# Fitting a nanobody to a DUF2237 surface

How do you grip a surface that mixes arginines, acidic groups and aromatic rings across helices, strands and loops? Each polar group you cover gives up water and needs a new partner, while each nonpolar patch needs a close fit. That is the problem our target, a DUF2237 domain-containing protein, poses for a nanobody.

Here is the target: MGQGQNVLGQDLEVCCCAPMTGWYRNGFCQTDVQDRGSHTVCAEMTEEFLLFSRDRGNDLMTPRPEFNFPGLKAGDRWCLCASRWQEAFEAGMAPPVVLQSTEKSALRYVSLADLQAHALPV

And here is the starting binder: EVQLVESGGGLVQPGGSLRLSCAASGFTFEHYDMSWVRQAPGKGLEWVATIDHFTGITDYVDSVKGRFTISRDNAKKSLYLQMNSLRAEDTAVYYCAAINEDVLRNPLYFDYRGQGTLVTVSS

Modelled complex:
């Protein structure tokens, strides 16, 4: 209803509230013009992706309390920057995604077909 | 030691052009999204433009769209801002900034920021 649209053209669903994710830290992968990173891809972390991401300068495992960022473990869901997901995809390291919880503007950076190939069932 | 060194500022007439450069060292430049931010006299910081580290997708504040172009050269570890059709309100100190965006909630947070270069647009 007021949560925006996902990449399927439907109402955006919650990504995760434990950890509390999203640009607004409200559990949804919502975005606005101030969200320069496009925190729009709801992804389920894998150990492989977390290590890959750290090696590419994007440490997602260390807590950053100043940003309400708890540090992530395998199995956690998080609203990732769309370009970081695309980078991992091109390296064969992309984590699975939840399409219903991935915000429509992610398609500026990633293709729907690639997201669908990594989609988790609902 | 991380360094970001801006250059290319100066005095220019309205309607003129300038090209800013930023030389980076001491970090893995190609892993960072890069931004230009500016501070007009007596004002706070304003985000100007960002270029994504992987896709190369660019974004701009509305007031500079169509006039400014951000670019980067990863081989030279350099960031650029081509500024065309300059206006008096573009007068500011311009800073080069490096950002890790995945954990951010503050659009003006930067991992690294340079010392700035002054651009003055005046008759």
């Amino acid at each position: 209803m007021g949560q925006g649209q996902n990449v399927l053209g439907q109402d955006l669903e919650v990504c995760c509230c434990a950890p509390m994710t999203g640009w607004y830290r409200n559990g949804f992968c919502q975005t606005d013009v101030q969200d320069r990173g496009s925190h729009t891809v709801c992804a389920e972390m894998t150990e492989e992706f977390l290590l890959f991401s750290r090696d590419r300068g994007n440490d997602l495992m260390t807590p950053r309390p100043e940003f309400n960022f708890p540090g992530l473990k395998a199995g956690d869901r998080w609203c990732l920057c769309a370009s970081r997901w695309q980078e991992a995809f091109e390296a064969g390291m992309a984590p699975p995604v939840v399409l219903q919880s991935t915000e429509k503007s992610a398609l500026r950076y990633v293709s729907l077909a690639d997201l669908q190939a990594h989609a988790l069932p609902v | 030691e991380v360094q970001l060194v801006e250059s290319g500022g100066g005095l220019v007439q309205p309607g003129g052009s300038l090209r800013l450069s930023c030389a980076a060292s001491g970090f893995t430049f190609e892993h960072y999204d890069m931004s230009w931010v500016r501070q007009a006299p007596g004002k706070g910081l304003e985000w100007v433009a960002t270029i994504d580290h992987f896709t190369g997708i660019t974004d701009y504040v509305d007031s500079v769209k169509g006039r400014f172009t951000i670019s980067r050269d990863n081989a030279k570890k350099s960031l650029y801002l081509q500024m065309n059709s300059l206006r008096a309100e573009d007068t500011a100190v311009y800073y080069c900034a490096a950002i890790n965006e995945d954990v951010l909630r503050n659009p003006l947070y930067f991992d690294y920021r340079g010392q700035g270069t002054l651009v003055t647009v005046s008759s």

Every structure, gain, loss and tie here is a computational estimate, not a measurement. Numbering runs sequentially along each chain, without antibody conventions. Each round tests one binder mutation against the current lead, the best design so far.

## 1. E101Y

We begin in CDR3, where E101 lies against target R36 and G37 and hydrogen-bonds to the G37 backbone. With E101Y on the binder, predicted binding goes up sharply, and this becomes the current lead. Tyrosine keeps the packing and a backbone bond to target H39, but loses the G37 bond. Its ring probably covers this loop better.

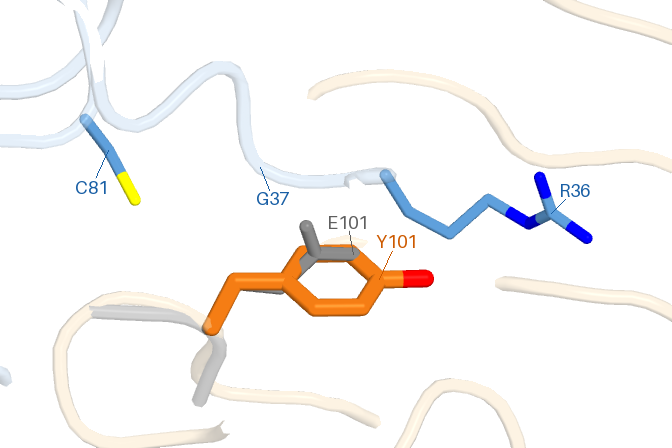
E101Y, with the old side chain gray, the new one orange, and target R36, G37 and C81 blue. Here and below, any dashes link polar atoms that lie close in one sampled model; some don't hold up in repeat predictions, and the text doesn't count them.

## 2. T55Y

In CDR2, T55 only grazes target S83 and Y109. For T55Y, predicted affinity is far lower than the current lead's, so threonine stays. Tyrosine meets target S83, Q86 and Y109, bonding to the Y109 backbone, but binder I57, T58 and D59 all lose target R108. The bulk may displace that stretch.

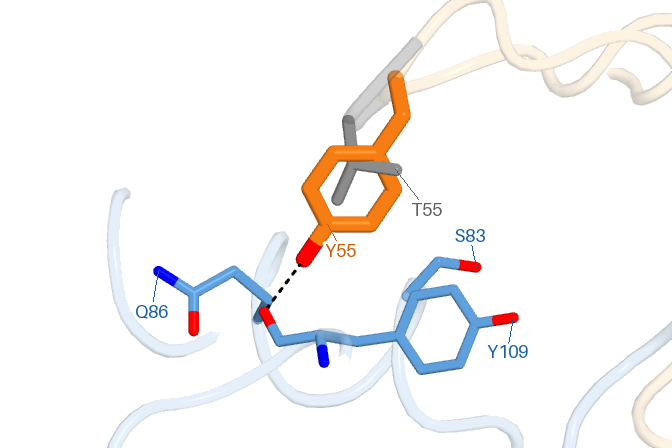
T55Y beside target S83, Q86 and Y109.

## 3. Y109L

The binder's own Y109, in CDR3, rests on target F67. After Y109L, modelled binding moves downward, and we keep tyrosine. Leucine still reaches F67, but binder V103 loses its backbone bond to target R25. Perhaps a ring supports the loop better.

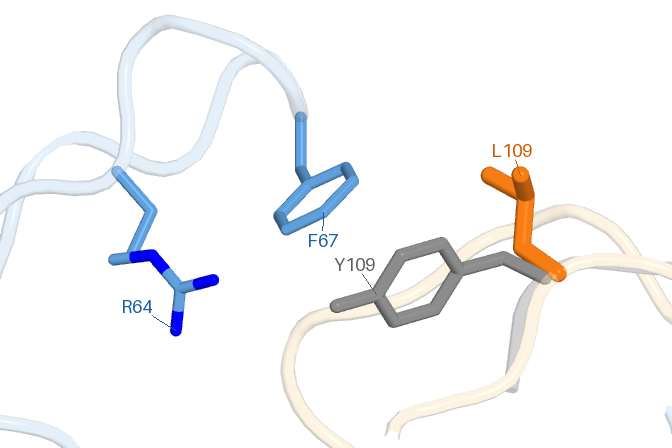
Y109L near target R64 and F67.

## 4. N100W

N100, in CDR3, hydrogen-bonds to the target's G57 backbone and touches N58. The N100W variant is a weaker predicted binder, so it is set aside. Tryptophan only skims target G57, N58, D59 and R84, suggesting that a compact polar group fits better.

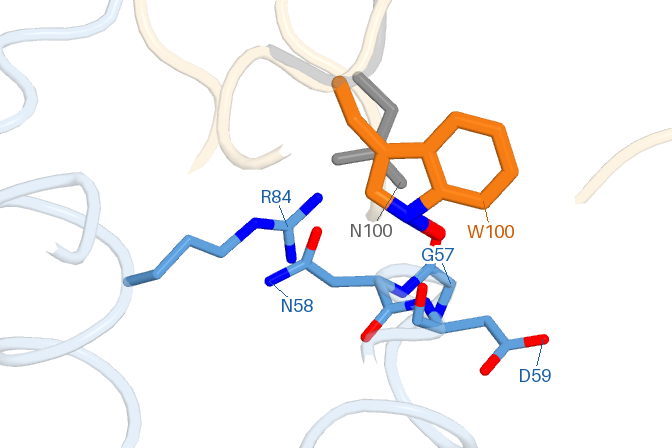
N100W with target G57, N58, D59 and R84.

## 5. F54R

F54, in CDR2, lies along a target helix at Q86, E87 and E90. F54R greatly weakens predicted binding, and phenylalanine stays. The variant cannot be placed reliably, so we have no contacts to explain why arginine fares badly beside these acids.

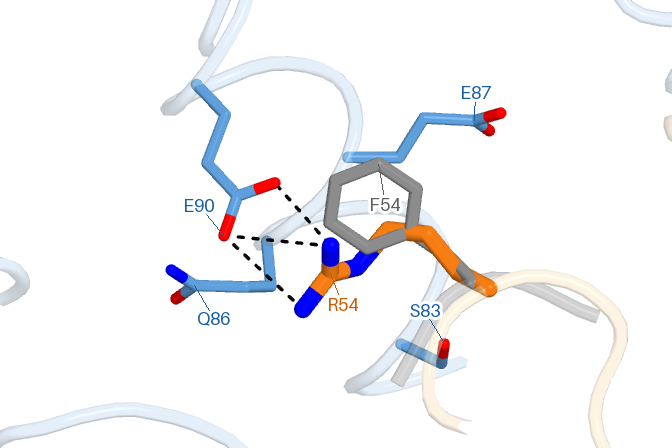
F54R with target Q86, E87 and E90.

## 6. L104A

Back in CDR3, L104 leans on target F67. With L104A, computed binding goes up, and we carry alanine forward. It merely brushes target W23, H39 and F67. No added contact explains the gain, though leucine may have sat awkwardly.

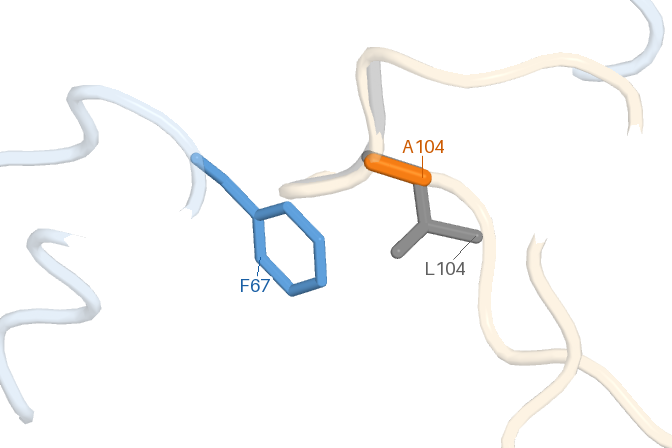
L104A beside target F67.

## 7. A104R

Now that lightly touching alanine becomes arginine. For A104R, predicted affinity is lower, so alanine remains. Arginine presses on target F67 and brings its positive charge near target R64, where repulsion is a likely cost.

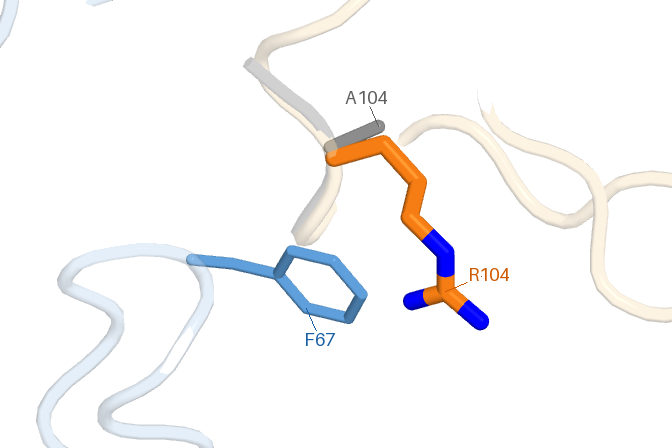
A104R beside target F67.

## 8. D102E

D102, in CDR3, nestles among target N58, L60, L80 and C81. It hydrogen-bonds to N58 and the C81 backbone, and through its own backbone to target H39. After D102E, modelled binding moves upward, giving us a new lead. Those contacts all persist, so the extra methylene may simply let the carboxylate reach its partners more comfortably.

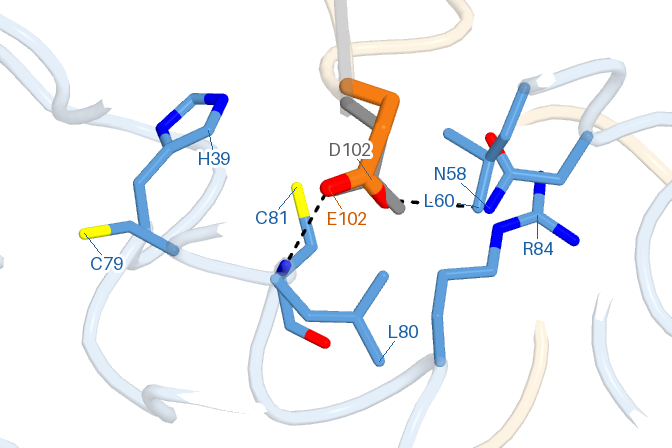
D102E among target H39, N58, L60, L80 and C81.

## 9. Y101D

We return to Y101, lying on target R36 and G37. The Y101D variant is a far weaker predicted binder, and tyrosine stays. Aspartate loses that packing and the backbone bond to target H39, only grazing H39 and C81. Negative charge apparently cannot replace a broad surface, even near an arginine.

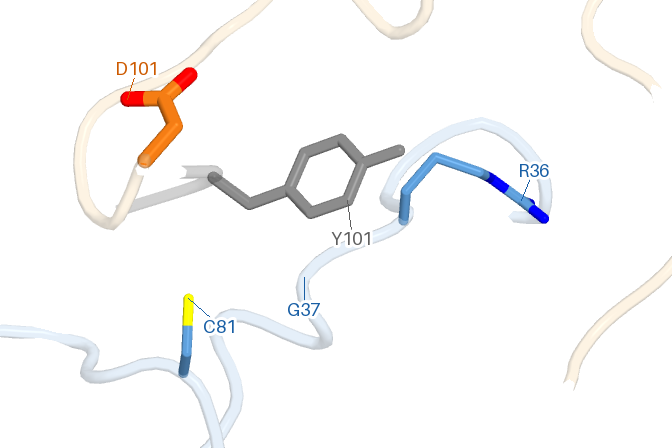
Y101D with target R36, G37 and C81.

## 10. Y109H

Binder Y109 still rests on target F67. Y109H has essentially no effect on predicted binding, so the current lead stands. Histidine keeps that contact, and given leucine's result, a flat ring may be what counts.

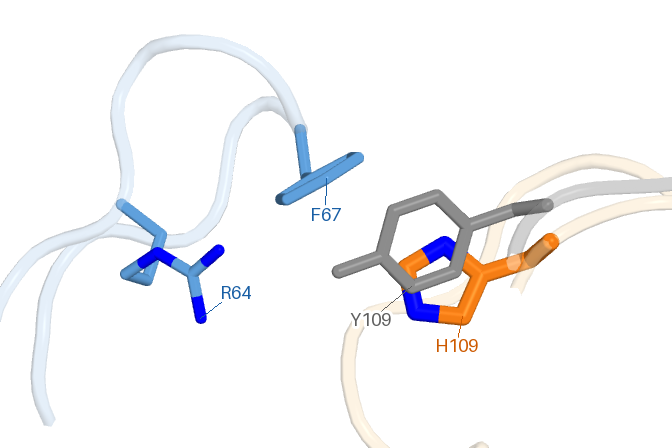
Y109H near target R64 and F67.

## 11. R105P

R105, in CDR3, touches target F67 and the like-charged R25. With R105P, computed binding is about flat, and arginine stays. Proline keeps F67 and removes the charge conflict, but loses the R25 packing, while binder V103 loses its bond to R25. These effects may cancel.

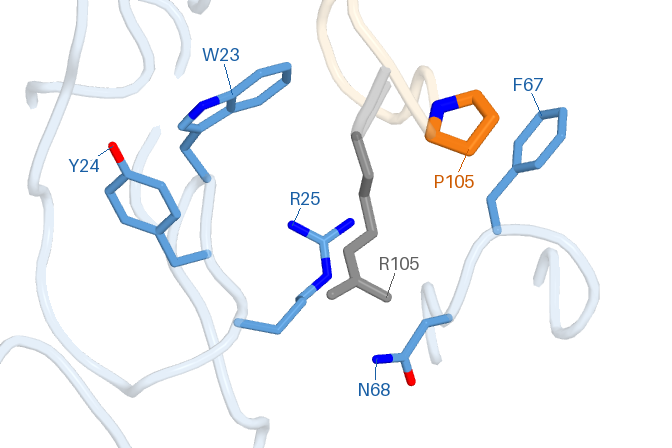
R105P with target W23, R25, F67 and N68.

## 12. H53Y

H53, in CDR2, hydrogen-bonds to target R84 and E87. For H53Y, predicted affinity is similar, so we keep histidine. Tyrosine retains the E87 bond and lies against target S83, R84 and E87. Broader packing plausibly offsets the lost R84 bond.

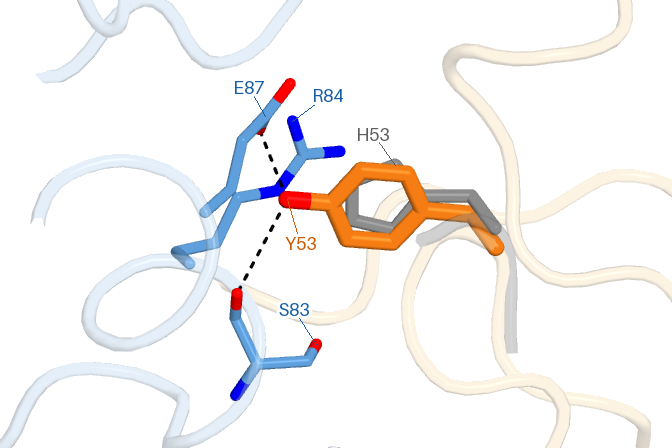
H53Y beside target S83, R84 and E87.

## 13. A104Q

In the current lead, A104 just skims target W23 and H39. After A104Q, modelled binding moves neither clearly up nor down, and alanine remains. Glutamine makes the same faint contacts. Size alone thus seems unimportant: the less favored leucine and arginine both pressed on target F67.

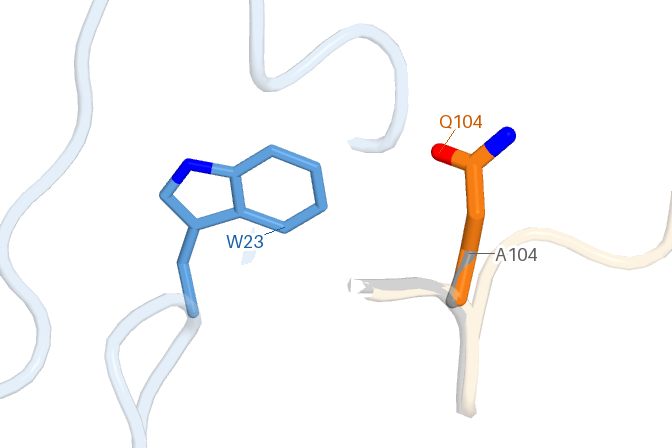
A104Q near target W23.

## 14. E102W

E102 holds the hydrogen bonds and packing we saw around target N58, L60, L80 and C81. The E102W variant is a weaker predicted binder, so glutamate stays. Tryptophan lies instead on target R36, G37 and C81, losing the N58 and C81 bonds, and binder Y101 loses R36. The ring probably cannot fit where glutamate does.

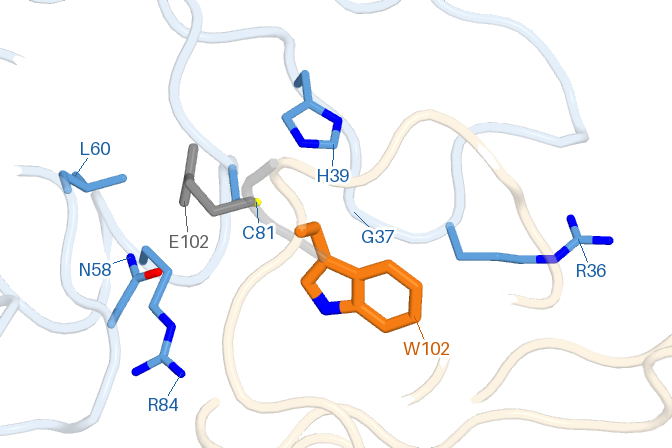
E102W among target R36, G37, N58 and C81.

## 15. D59N

Binder D59, in CDR2, forms a salt bridge with target R108. D59N leaves predicted binding about unchanged and is not carried forward. Asparagine hydrogen-bonds to the same arginine, so a neutral polar partner seems sufficient.

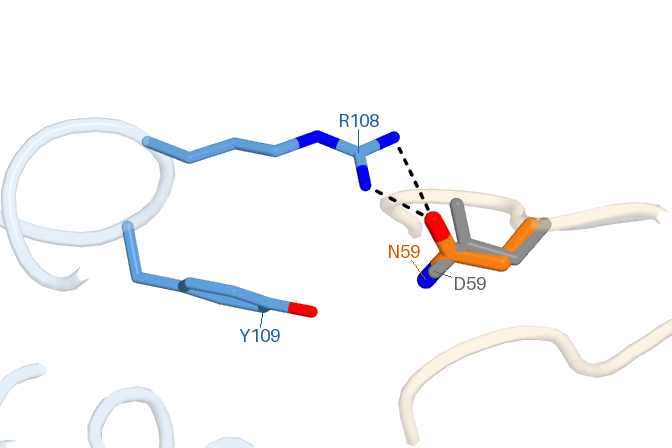
D59N beside target R108 and Y109.

## 16. Y101W

Y101 covers target R36 and G37, with its backbone bonded to H39. With Y101W, computed binding is roughly level, and we keep tyrosine. Tryptophan preserves these contacts, suggesting that the aromatic face matters more than the hydroxyl.

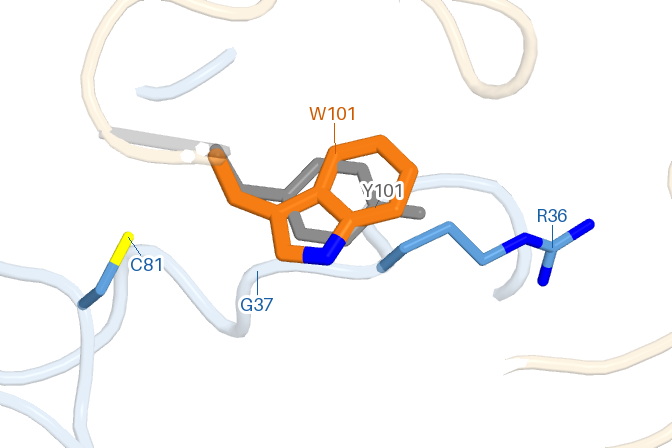
Y101W with target R36, G37 and C81.

## What this target wants

The best design carries E101Y, D102E and L104A, and is predicted to bind far better than the start, with a confidently modelled interface.

Here is its sequence: EVQLVESGGGLVQPGGSLRLSCAASGFTFEHYDMSWVRQAPGKGLEWVATIDHFTGITDYVDSVKGRFTISRDNAKKSLYLQMNSLRAEDTAVYYCAAINYEVARNPLYFDYRGQGTLVTVSS

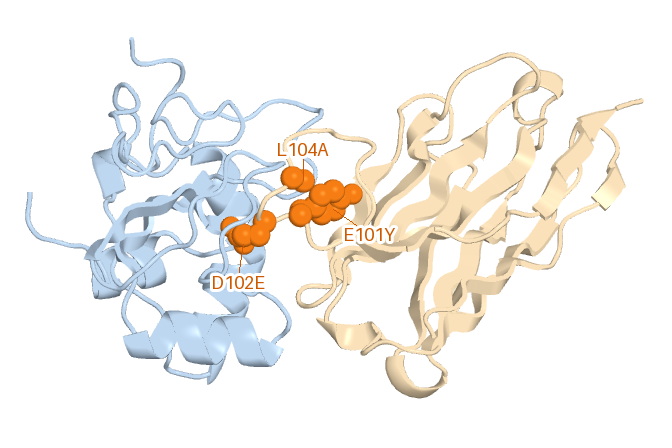
The final complex, with the target pale blue, the binder pale orange, and the E101Y, D102E and L104A side chains as orange spheres.

In CDR3, the predictions favor an aromatic residue at 101, tyrosine or tryptophan, against target R36 and G37, and glutamate at 102 reaching target N58 and C81. They prefer compact, polar asparagine at 100, a ring at 109 against target F67, and an unobtrusive alanine or glutamine at 104. Position 105 accepts arginine or proline.

In CDR2, they favor phenylalanine at 54 along the target helix, small threonine at 55, and aspartate or asparagine at 59 to partner target R108. Histidine and tyrosine serve about equally at 53.

They argue against bulky rings at binder positions 55, 100 and 102, and against leucine or arginine at 104. And be wary of matching charges at the expense of aromatic packing: arginine at 54 and aspartate at 101 both look complementary to the target, yet both are predicted to bind far worse.